# Fitting a nanobody to a helical surface of holo-[acyl-carrier-protein] synthase

The surface covered by this nanobody was a mostly helical patch on holo-[acyl-carrier-protein] synthase from the PVC group of bacteria. Aromatic side chains lay there among arginines and glutamates, offering both hydrophobic packing and polar partners.

Target sequence: MKRAPEAACVLGTGIDLVENDRMKETLAEWAGRFRNRVFLEDEQRYCESKAEPWRHYAGRFAVKEAVSKAFGTGVGEHIGWLDIEVLRDPDTGAPEVRLSEKGRKLAASRGVHRVLASLSHTRHYAVAHALLVGESSGREQ

Starting nanobody: QLQLVESGGGLVQAGGSMRLSCAASRNFSAFDMGWHRQAPGKQRELVAKIDNDSPSPADSVKGRFTISRDNTKNTVYLQMNSLKVEDTAVYYCAAFNIRDFHTYWGQGTQVTVSS

The predicted pose of the binder on its target:
Amino acid sequence: MKRAPEAACVLGTGIDLVENDRMKETLAEWAGRFRNRVFLEDEQRYCESKAEPWRHYAGRFAVKEAVSKAFGTGVGEHIGWLDIEVLRDPDTGAPEVRLSEKGRKLAASRGVHRVLASLSHTRHYAVAHALLVGESSGREQ
Amino acid sequence: QLQLVESGGGLVQAGGSMRLSCAASRNFSAFDMGWHRQAPGKQRELVAKIDNDSPSPADSVKGRFTISRDNTKNTVYLQMNSLKVEDTAVYYCAAFNIRDFHTYWGQGTQVTVSS
């Protein structure tokens, strides 16, 4: 008789590093089309409310990349930029991830119950880490 | 990786016209394209960009310069009319693809406008 798998497992991890100045240059050079392809309206509104919007854009970009890497797909056909919404926990300020319907279907197909994210800044960089947490599907076999 | 090569620069009299070309090493239909210039001792500045099929010239050249693209030839053009001595600069082609999160630059081509 095989023992049941653990109830919670890490099913994926991803990390991404973004240069703040590179984000600043990209926003200045390629403007609203870039913003609209990568960031939801609520994300743009939040970032534009800040004194240095490009730093907050860099953080959200890093989280989206980290989440896509944690799924093992990168940003593309299976999960896109706009499928990963980065929210701010009102009590802690920590990043929270909300998936679109498409993103939730991907997560469910992989047994992922939660997407966790963490974000840190220096003056020059934003770094994000993502964890996919769920149940192992080792019951079969 | 994308490589960009500018051509068509040179010497032209004020009031004249010139067309710059930027050849890309591969298909760039997914890229946003632009032209910048840098005069001696000055910072590089945007001249014109085209995202999809929507051209946006900078205010300083509006009505005189036109950016266009030919995806079948992997080439971007800058048509420069009514040239002024102030337009003298090295002109750079630039390309951006969101998947790379990177701007690719050409080597530049010199444009010199004589009075």

The binder's third hypervariable loop, CDR3, lay across target Trp30, Phe34, Phe61 and Trp81, while CDR1 and CDR2 met target Arg37 and Arg33, respectively. Numbering is sequential along each chain and follows no antibody scheme. All structures and binding effects here were computed, and none was measured.

## 1. Positions 94 and 96

The first design changed binder alanine 94 to asparagine and phenylalanine 96 to isoleucine. Ala94 had grazed target Trp30, and Phe96 had rested against target Thr26, Trp30 and Phe34. Binding was expected to decrease sharply relative to the starting nanobody. No reliable pose emerged, and either lost aromatic packing or a poorly accommodated amide could have been responsible.

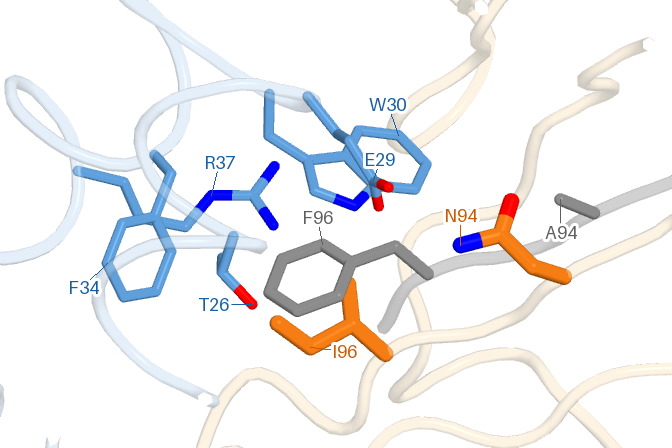
Phenylalanine 96 to isoleucine and alanine 94 to asparagine, with old side chains gray, new ones orange, and target residues, including Thr26, Trp30 and Phe34, blue. The close-ups each come from a single predicted structure, whose polar contacts are dashed; only those that persist from model to model count as bonds in the text.

## 2. Positions 29, 52, 56 and 57

The binder replacements were serine 29 to isoleucine, asparagine 52 to glycine, serine 56 to threonine and proline 57 to tyrosine. Only Asn52 had a steady partner, target Arg33. On balance, predicted binding was essentially unaffected. Gly52 merely brushed that arginine and the others made no lasting contact, suggesting that the asparagine was dispensable. The starting nanobody remained the working design.

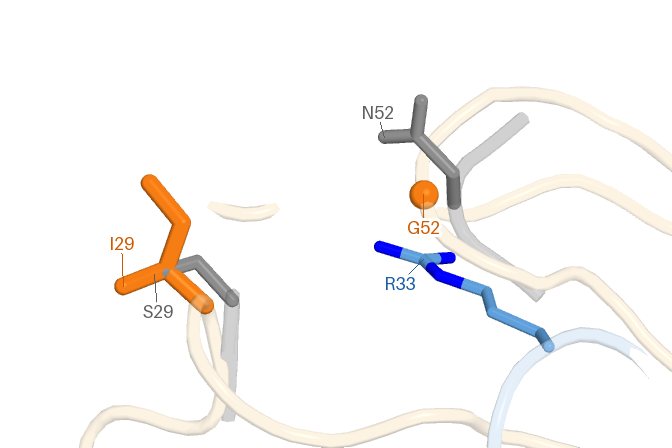
Asparagine 52 to glycine and serine 29 to isoleucine, with target Arg33.

## 3. Positions 94 and 103

This design changed binder alanine 94 to aspartate and threonine 103 to tyrosine. Both had met target Trp30, the alanine lightly and the threonine through a hydrogen bond. The computed result was a large loss of binding, with no dependable pose. A buried charge or an oversized ring may have disrupted the fit around the tryptophan.

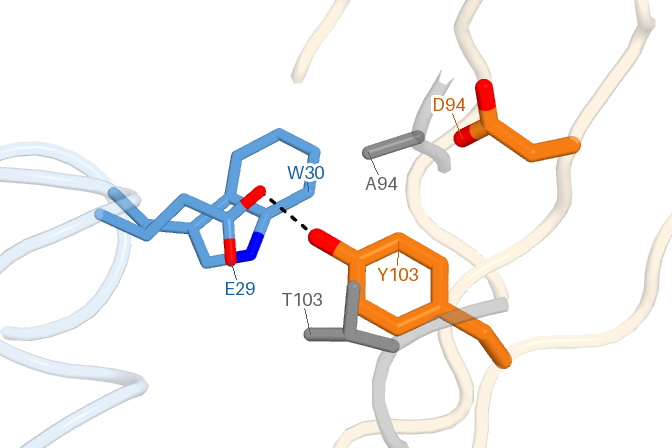
Threonine 103 to tyrosine and alanine 94 to aspartate, with target Glu29 and Trp30.

## 4. Positions 32 and 101

Binder aspartate 32 went to leucine and phenylalanine 101 to tyrosine. Asp32 had touched target Trp30 and formed a salt bridge with target Arg37. Phe101 had nestled among target Arg22, Met23, Thr26, Phe34 and Phe61. With these replacements, the model indicated, binding would probably be severely compromised. The binder could not be placed confidently, perhaps because an ion pair was removed or a hydroxyl entered a largely nonpolar site.

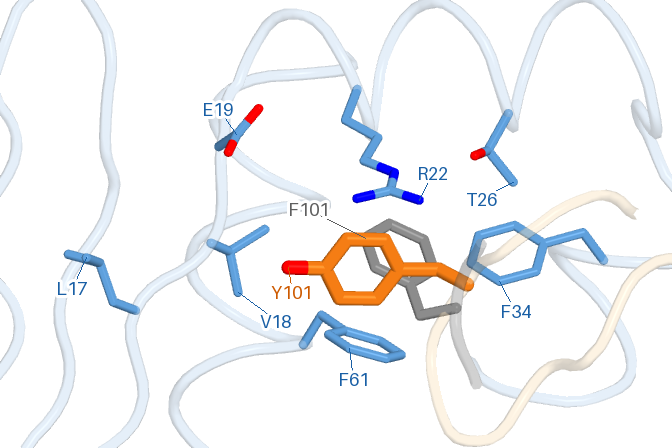
Phenylalanine 101 to tyrosine, with target Arg22, Thr26, Phe34 and Phe61.

## 5. Positions 32 and 52

Binder aspartate 32, the partner of target Arg37, and asparagine 52, beside target Arg33, both went to glycine. Predicted affinity fell steeply, and the pose became uncertain. Because Gly52 had been tolerated in design 2, suspicion fell on losing Asp32 and its salt bridge.

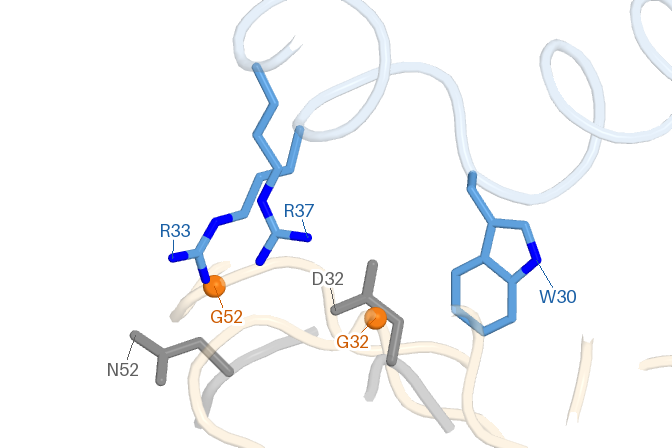
Aspartate 32 and asparagine 52 to glycine, with target Trp30, Arg33 and Arg37.

## 6. Positions 34, 98, 102 and 103

This design changed binder glycine 34 to methionine, isoleucine 98 to phenylalanine, histidine 102 to tyrosine and threonine 103 to tryptophan. Ile98 had fitted against target Phe34, Val38 and Trp81. Binder Gly34 and Thr103 had adjoined target Trp30, and His102 had skimmed target Arg22. The combination strongly disfavored modelled binding. No convincing complex formed, plausibly because larger side chains crowded the interface.

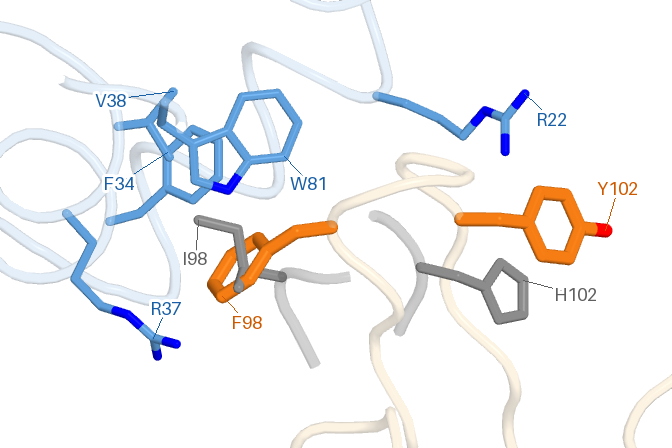
Isoleucine 98 to phenylalanine and histidine 102 to tyrosine, with target Arg22, Phe34, Val38 and Trp81.

## 7. Positions 94 and 102

Binder alanine 94 went to valine and histidine 102 to tyrosine. They had only grazed target Trp30 and Arg22, respectively. Binding was expected to stay about level with the working design, which was retained. Val94 pressed against the tryptophan, but binder Phe101 lost its backbone hydrogen bond to target Arg22, possibly offsetting that packing.

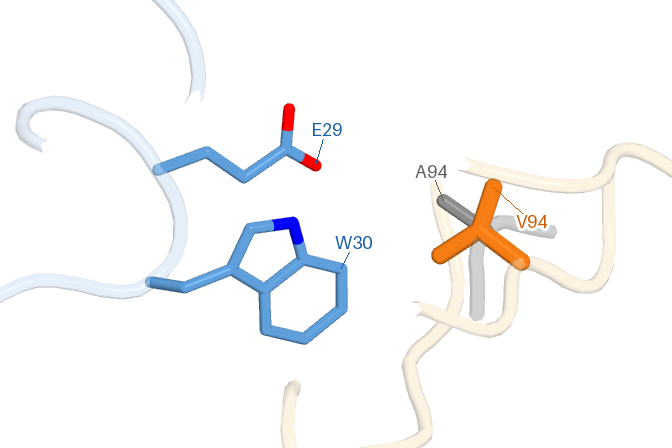
Alanine 94 to valine, with target Glu29 and Trp30.

## 8. Positions 99 and 101

The binder replacements were arginine 99 to serine and phenylalanine 101 to leucine. Arg99 had lacked a steady partner, whereas Phe101 had occupied the site around target Met23, Phe34 and Phe61. The overall prediction was improved binding, and this became the working design.

Leu101 kept those contacts and the backbone hydrogen bond, Ser99 brushed target Phe61 and Glu65, and binder Leu46, Lys49 and Thr103 settled against target Trp30. A less bulky loop may have seated better, although neither replacement was tested alone.

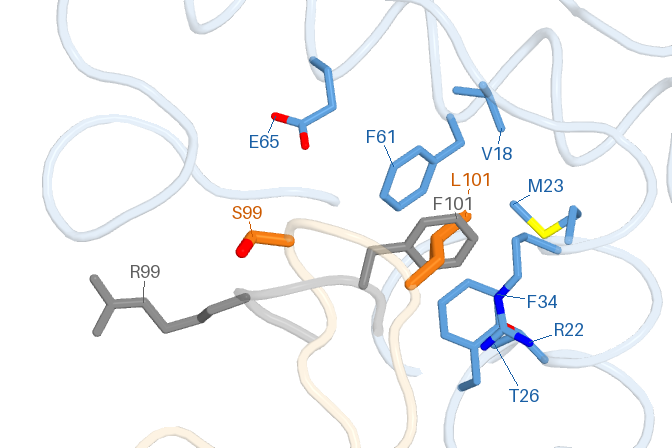
Phenylalanine 101 to leucine and arginine 99 to serine, with target Arg22, Met23, Phe34, Phe61 and Glu65.

## 9. Positions 33, 51, 52 and 102

This design changed binder methionine 33 to leucine, aspartate 51 to glutamate, asparagine 52 to glycine and histidine 102 to glutamine. Met33 had lightly touched target Trp30, Asp51 target Arg33 and Arg37, and His102 target Arg22, while Asn52 now had no steady contact. The computed result was a gain in binding, and all four were carried forward.

Glu51 lay against target Trp30 and Gly32, hydrogen bonding to the latter's backbone, and binder Lys49 bonded to the backbone of target Glu29. Glutamate's longer reach may have helped, since the other new residues made only glancing contacts, but its effect was not isolated.

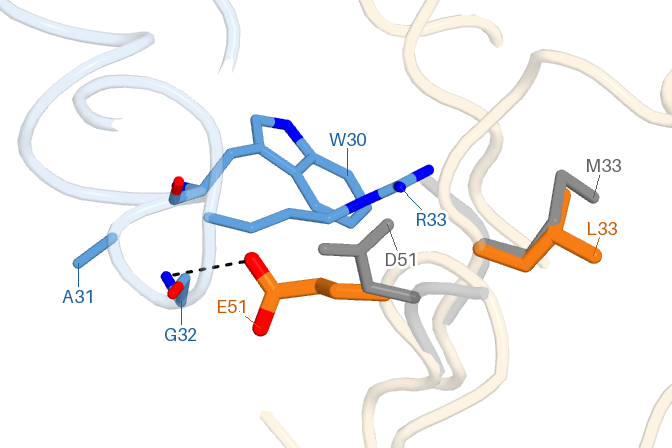
Aspartate 51 to glutamate and methionine 33 to leucine, with the old binder overlaid on the new pose beside target Trp30, Gly32 and Arg33.

## 10. Positions 51 and 98

Binder glutamate 51 went to glutamine and isoleucine 98 to tryptophan. Glu51 had engaged target Trp30 and Gly32, and Ile98 target Phe34, Arg37, Val38 and Trp81. With these replacements, binding was predicted to be badly compromised. No trustworthy pose remained. The indole may have been too large for the site, though the lost charge could also have mattered.

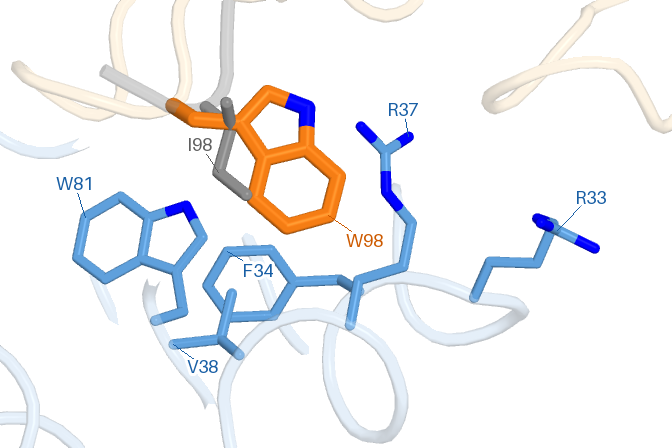
Isoleucine 98 to tryptophan, with target Phe34, Arg37, Val38 and Trp81.

## 11. Positions 31 and 100

Binder phenylalanine 31, which had no steady contact, went to tyrosine, and aspartate 100, which had skimmed target Arg22, went to leucine. Predicted affinity dropped. Local contacts were unchanged, but binder Asp32 lost a salt bridge to target Arg33, and binder Lys49 and Glu51 also lost contacts. Binder His36 gained a hydrogen bond to target Glu29. The cause appeared to be indirect.

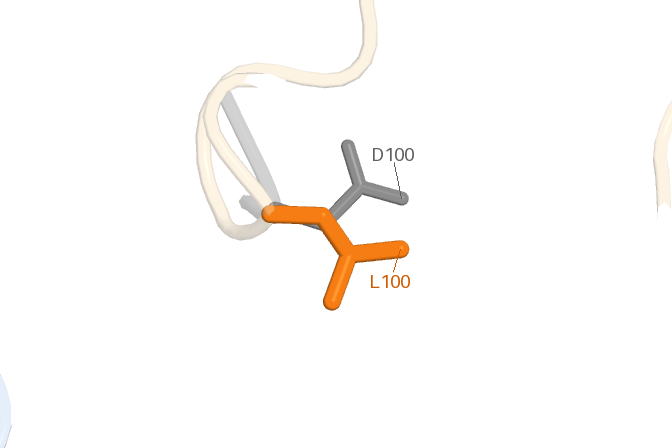
Aspartate 100 to leucine, with no target residue near enough to draw.

## 12. Positions 51, 98, 100 and 102

The binder replacements were glutamate 51 to asparagine, isoleucine 98 to tyrosine, aspartate 100 to glutamine and glutamine 102 to aspartate. Glu51 had bonded to target Gly32, Ile98 had sat against target Phe34 and Trp81, and the others had grazed target Arg22. Together the replacements heavily disfavored predicted binding, leaving no reliable pose. As in designs 6 and 10, an aromatic ring at position 98 was a plausible but unisolated cause.

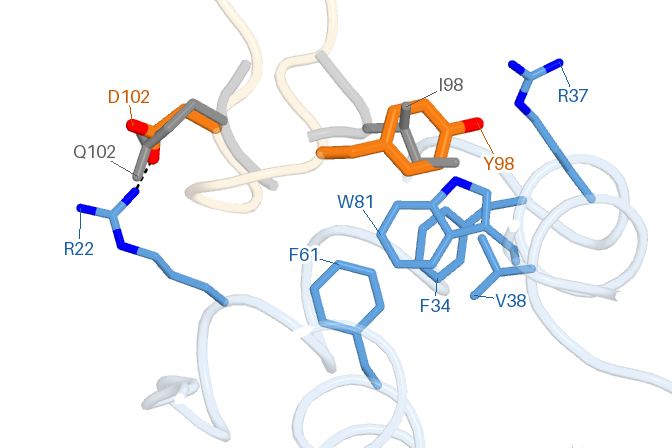
Isoleucine 98 to tyrosine and glutamine 102 to aspartate, with target Arg22, Phe34, Val38 and Trp81.

## 13. Positions 49 and 52

Binder lysine 49 went to asparagine and glycine 52 to tyrosine. Lys49 had contacted target Trp30 and the backbone of target Glu29, while Gly52 had brushed target Arg33. Binding was expected to increase, and this became the working design.

Asn49 lay against target Trp30 and Arg33, whereas Tyr52 scarcely reached target Arg37. Binder Leu46 and Ala94 regained packing with the tryptophan, and Thr103 a hydrogen bond to target Glu29, although binder Asp32 and Glu51 lost contacts. A shorter residue at 49 may have let this face settle closer.

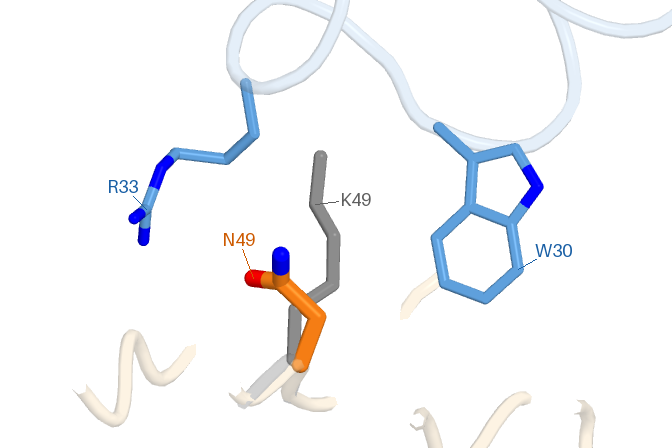
Lysine 49 to asparagine, with the old binder overlaid on the new pose beside target Trp30 and Arg33.

## 14. Positions 28 and 30

This design changed binder phenylalanine 28 to isoleucine and alanine 30 to aspartate. Neither had touched the target steadily. On balance, predicted binding was about the same, and the pair was not kept. The new residues also lacked partners, which probably explained the tolerance.

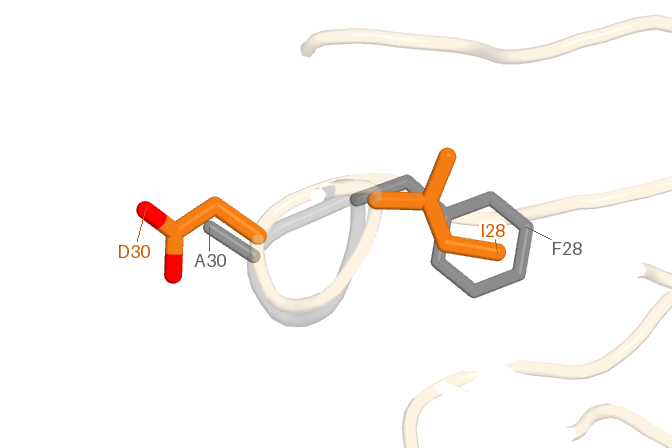
Phenylalanine 28 to isoleucine and alanine 30 to aspartate, with no target residue near enough to draw.

## 15. Positions 30 and 49

Binder alanine 30, without a steady contact, went to aspartate, and asparagine 49, against target Trp30 and Arg33, went to lysine. The computed result was a large loss of binding. Lys49 only grazed target Glu29 and Trp30, Asp30 brushed target Arg37, and the contacts regained in design 13 disappeared, though others formed. Since Asp30 had just been tolerated, lysine was the likelier cause.

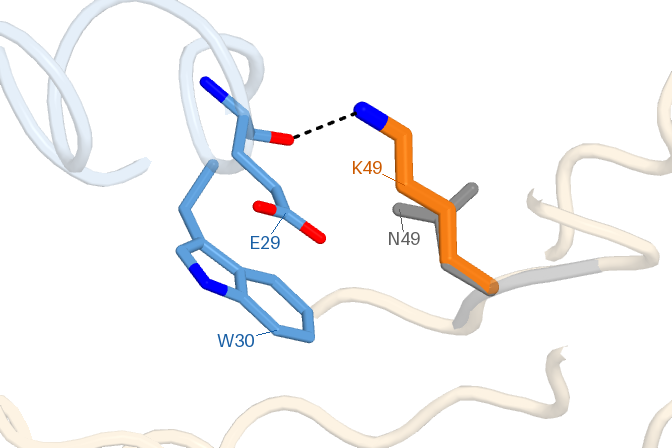
Asparagine 49 to lysine, with the old binder overlaid on the new pose beside target Glu29 and Trp30.

## 16. Positions 31 and 52

Binder phenylalanine 31 went to tyrosine and tyrosine 52 to glycine. Only Tyr52 had reached the target, lightly, at Arg37. The model indicated that binding would probably be little changed, and the working design stood. Neither new residue made steady contact. This tolerance pointed to binder Asn49 for the gain in design 13, and to Leu100 for the loss in design 11.

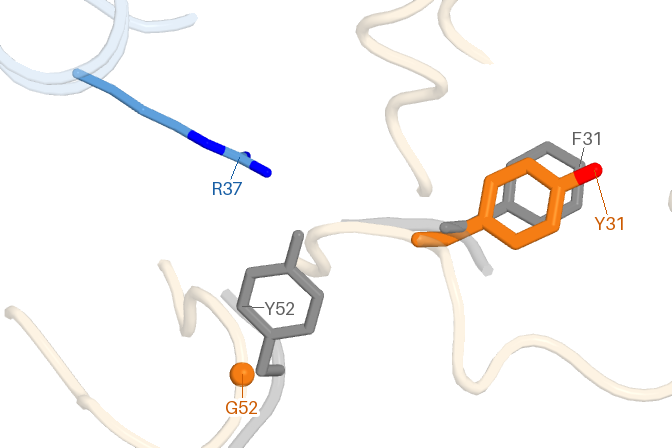
Tyrosine 52 to glycine and phenylalanine 31 to tyrosine, with target Arg37.

## 17. Positions 49 and 56

Binder asparagine 49 went to lysine and serine 56 to threonine. Both had rested against target Arg33, Ser56 with a hydrogen bond, and Asn49 had also met target Trp30. Predicted affinity fell sharply. Lys49 merely skimmed target Trp30 and Gly32, and Thr56 had no steady partner. Lysine was again suspect, though threonine, tolerated when position 56 made no contact, may now have added a cost.

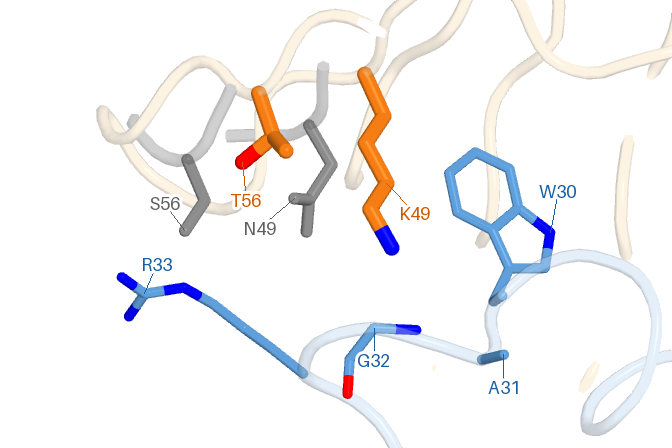
Asparagine 49 to lysine and serine 56 to threonine, with target Trp30, Gly32 and Arg33.

## What the target asked of a binder

Design 13 was the best overall, with predicted binding far better than at the start. It carried Leu33, Asn49, Glu51, Tyr52, Ser99, Leu101 and Gln102, and its interface was modelled with confidence.

Final nanobody: QLQLVESGGGLVQAGGSMRLSCAASRNFSAFDLGWHRQAPGKQRELVANIEYDSPSPADSVKGRFTISRDNTKNTVYLQMNSLKVEDTAVYYCAAFNISDLQTYWGQGTQVTVSS

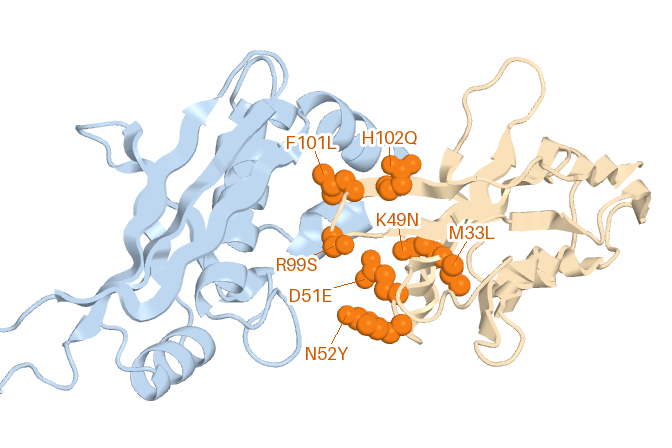
The final complex, with the target pale blue, the binder pale orange and side chains that differ from the start as orange spheres.

The predictions favored a hydrophobic CDR3 core of moderate bulk. Binder Phe96, Ile98 and Leu101 gathered around target Phe34 and extended to target Trp30, Trp81 and Phe61, respectively. Target Trp30 was further enclosed by binder Leu46, a compact Asn49, a small nonpolar residue at 94 and the hydrogen-bonding Thr103. The target's arginines took polar partners: Arg37 a carboxylate from binder Asp32, Arg33 a hydrogen bond with binder Ser56, and Arg22 the backbone of binder Leu101.

The predictions disfavored lysine at binder position 49 in the final setting. They also went against designs that removed Asp32 or Phe96, or placed polar residues at 94, aromatics at 98 or 103, leucine at 100 or tyrosine at 101, although each of these came with other replacements. Binder positions 28 to 31, 52 and 102 appeared to offer the most freedom.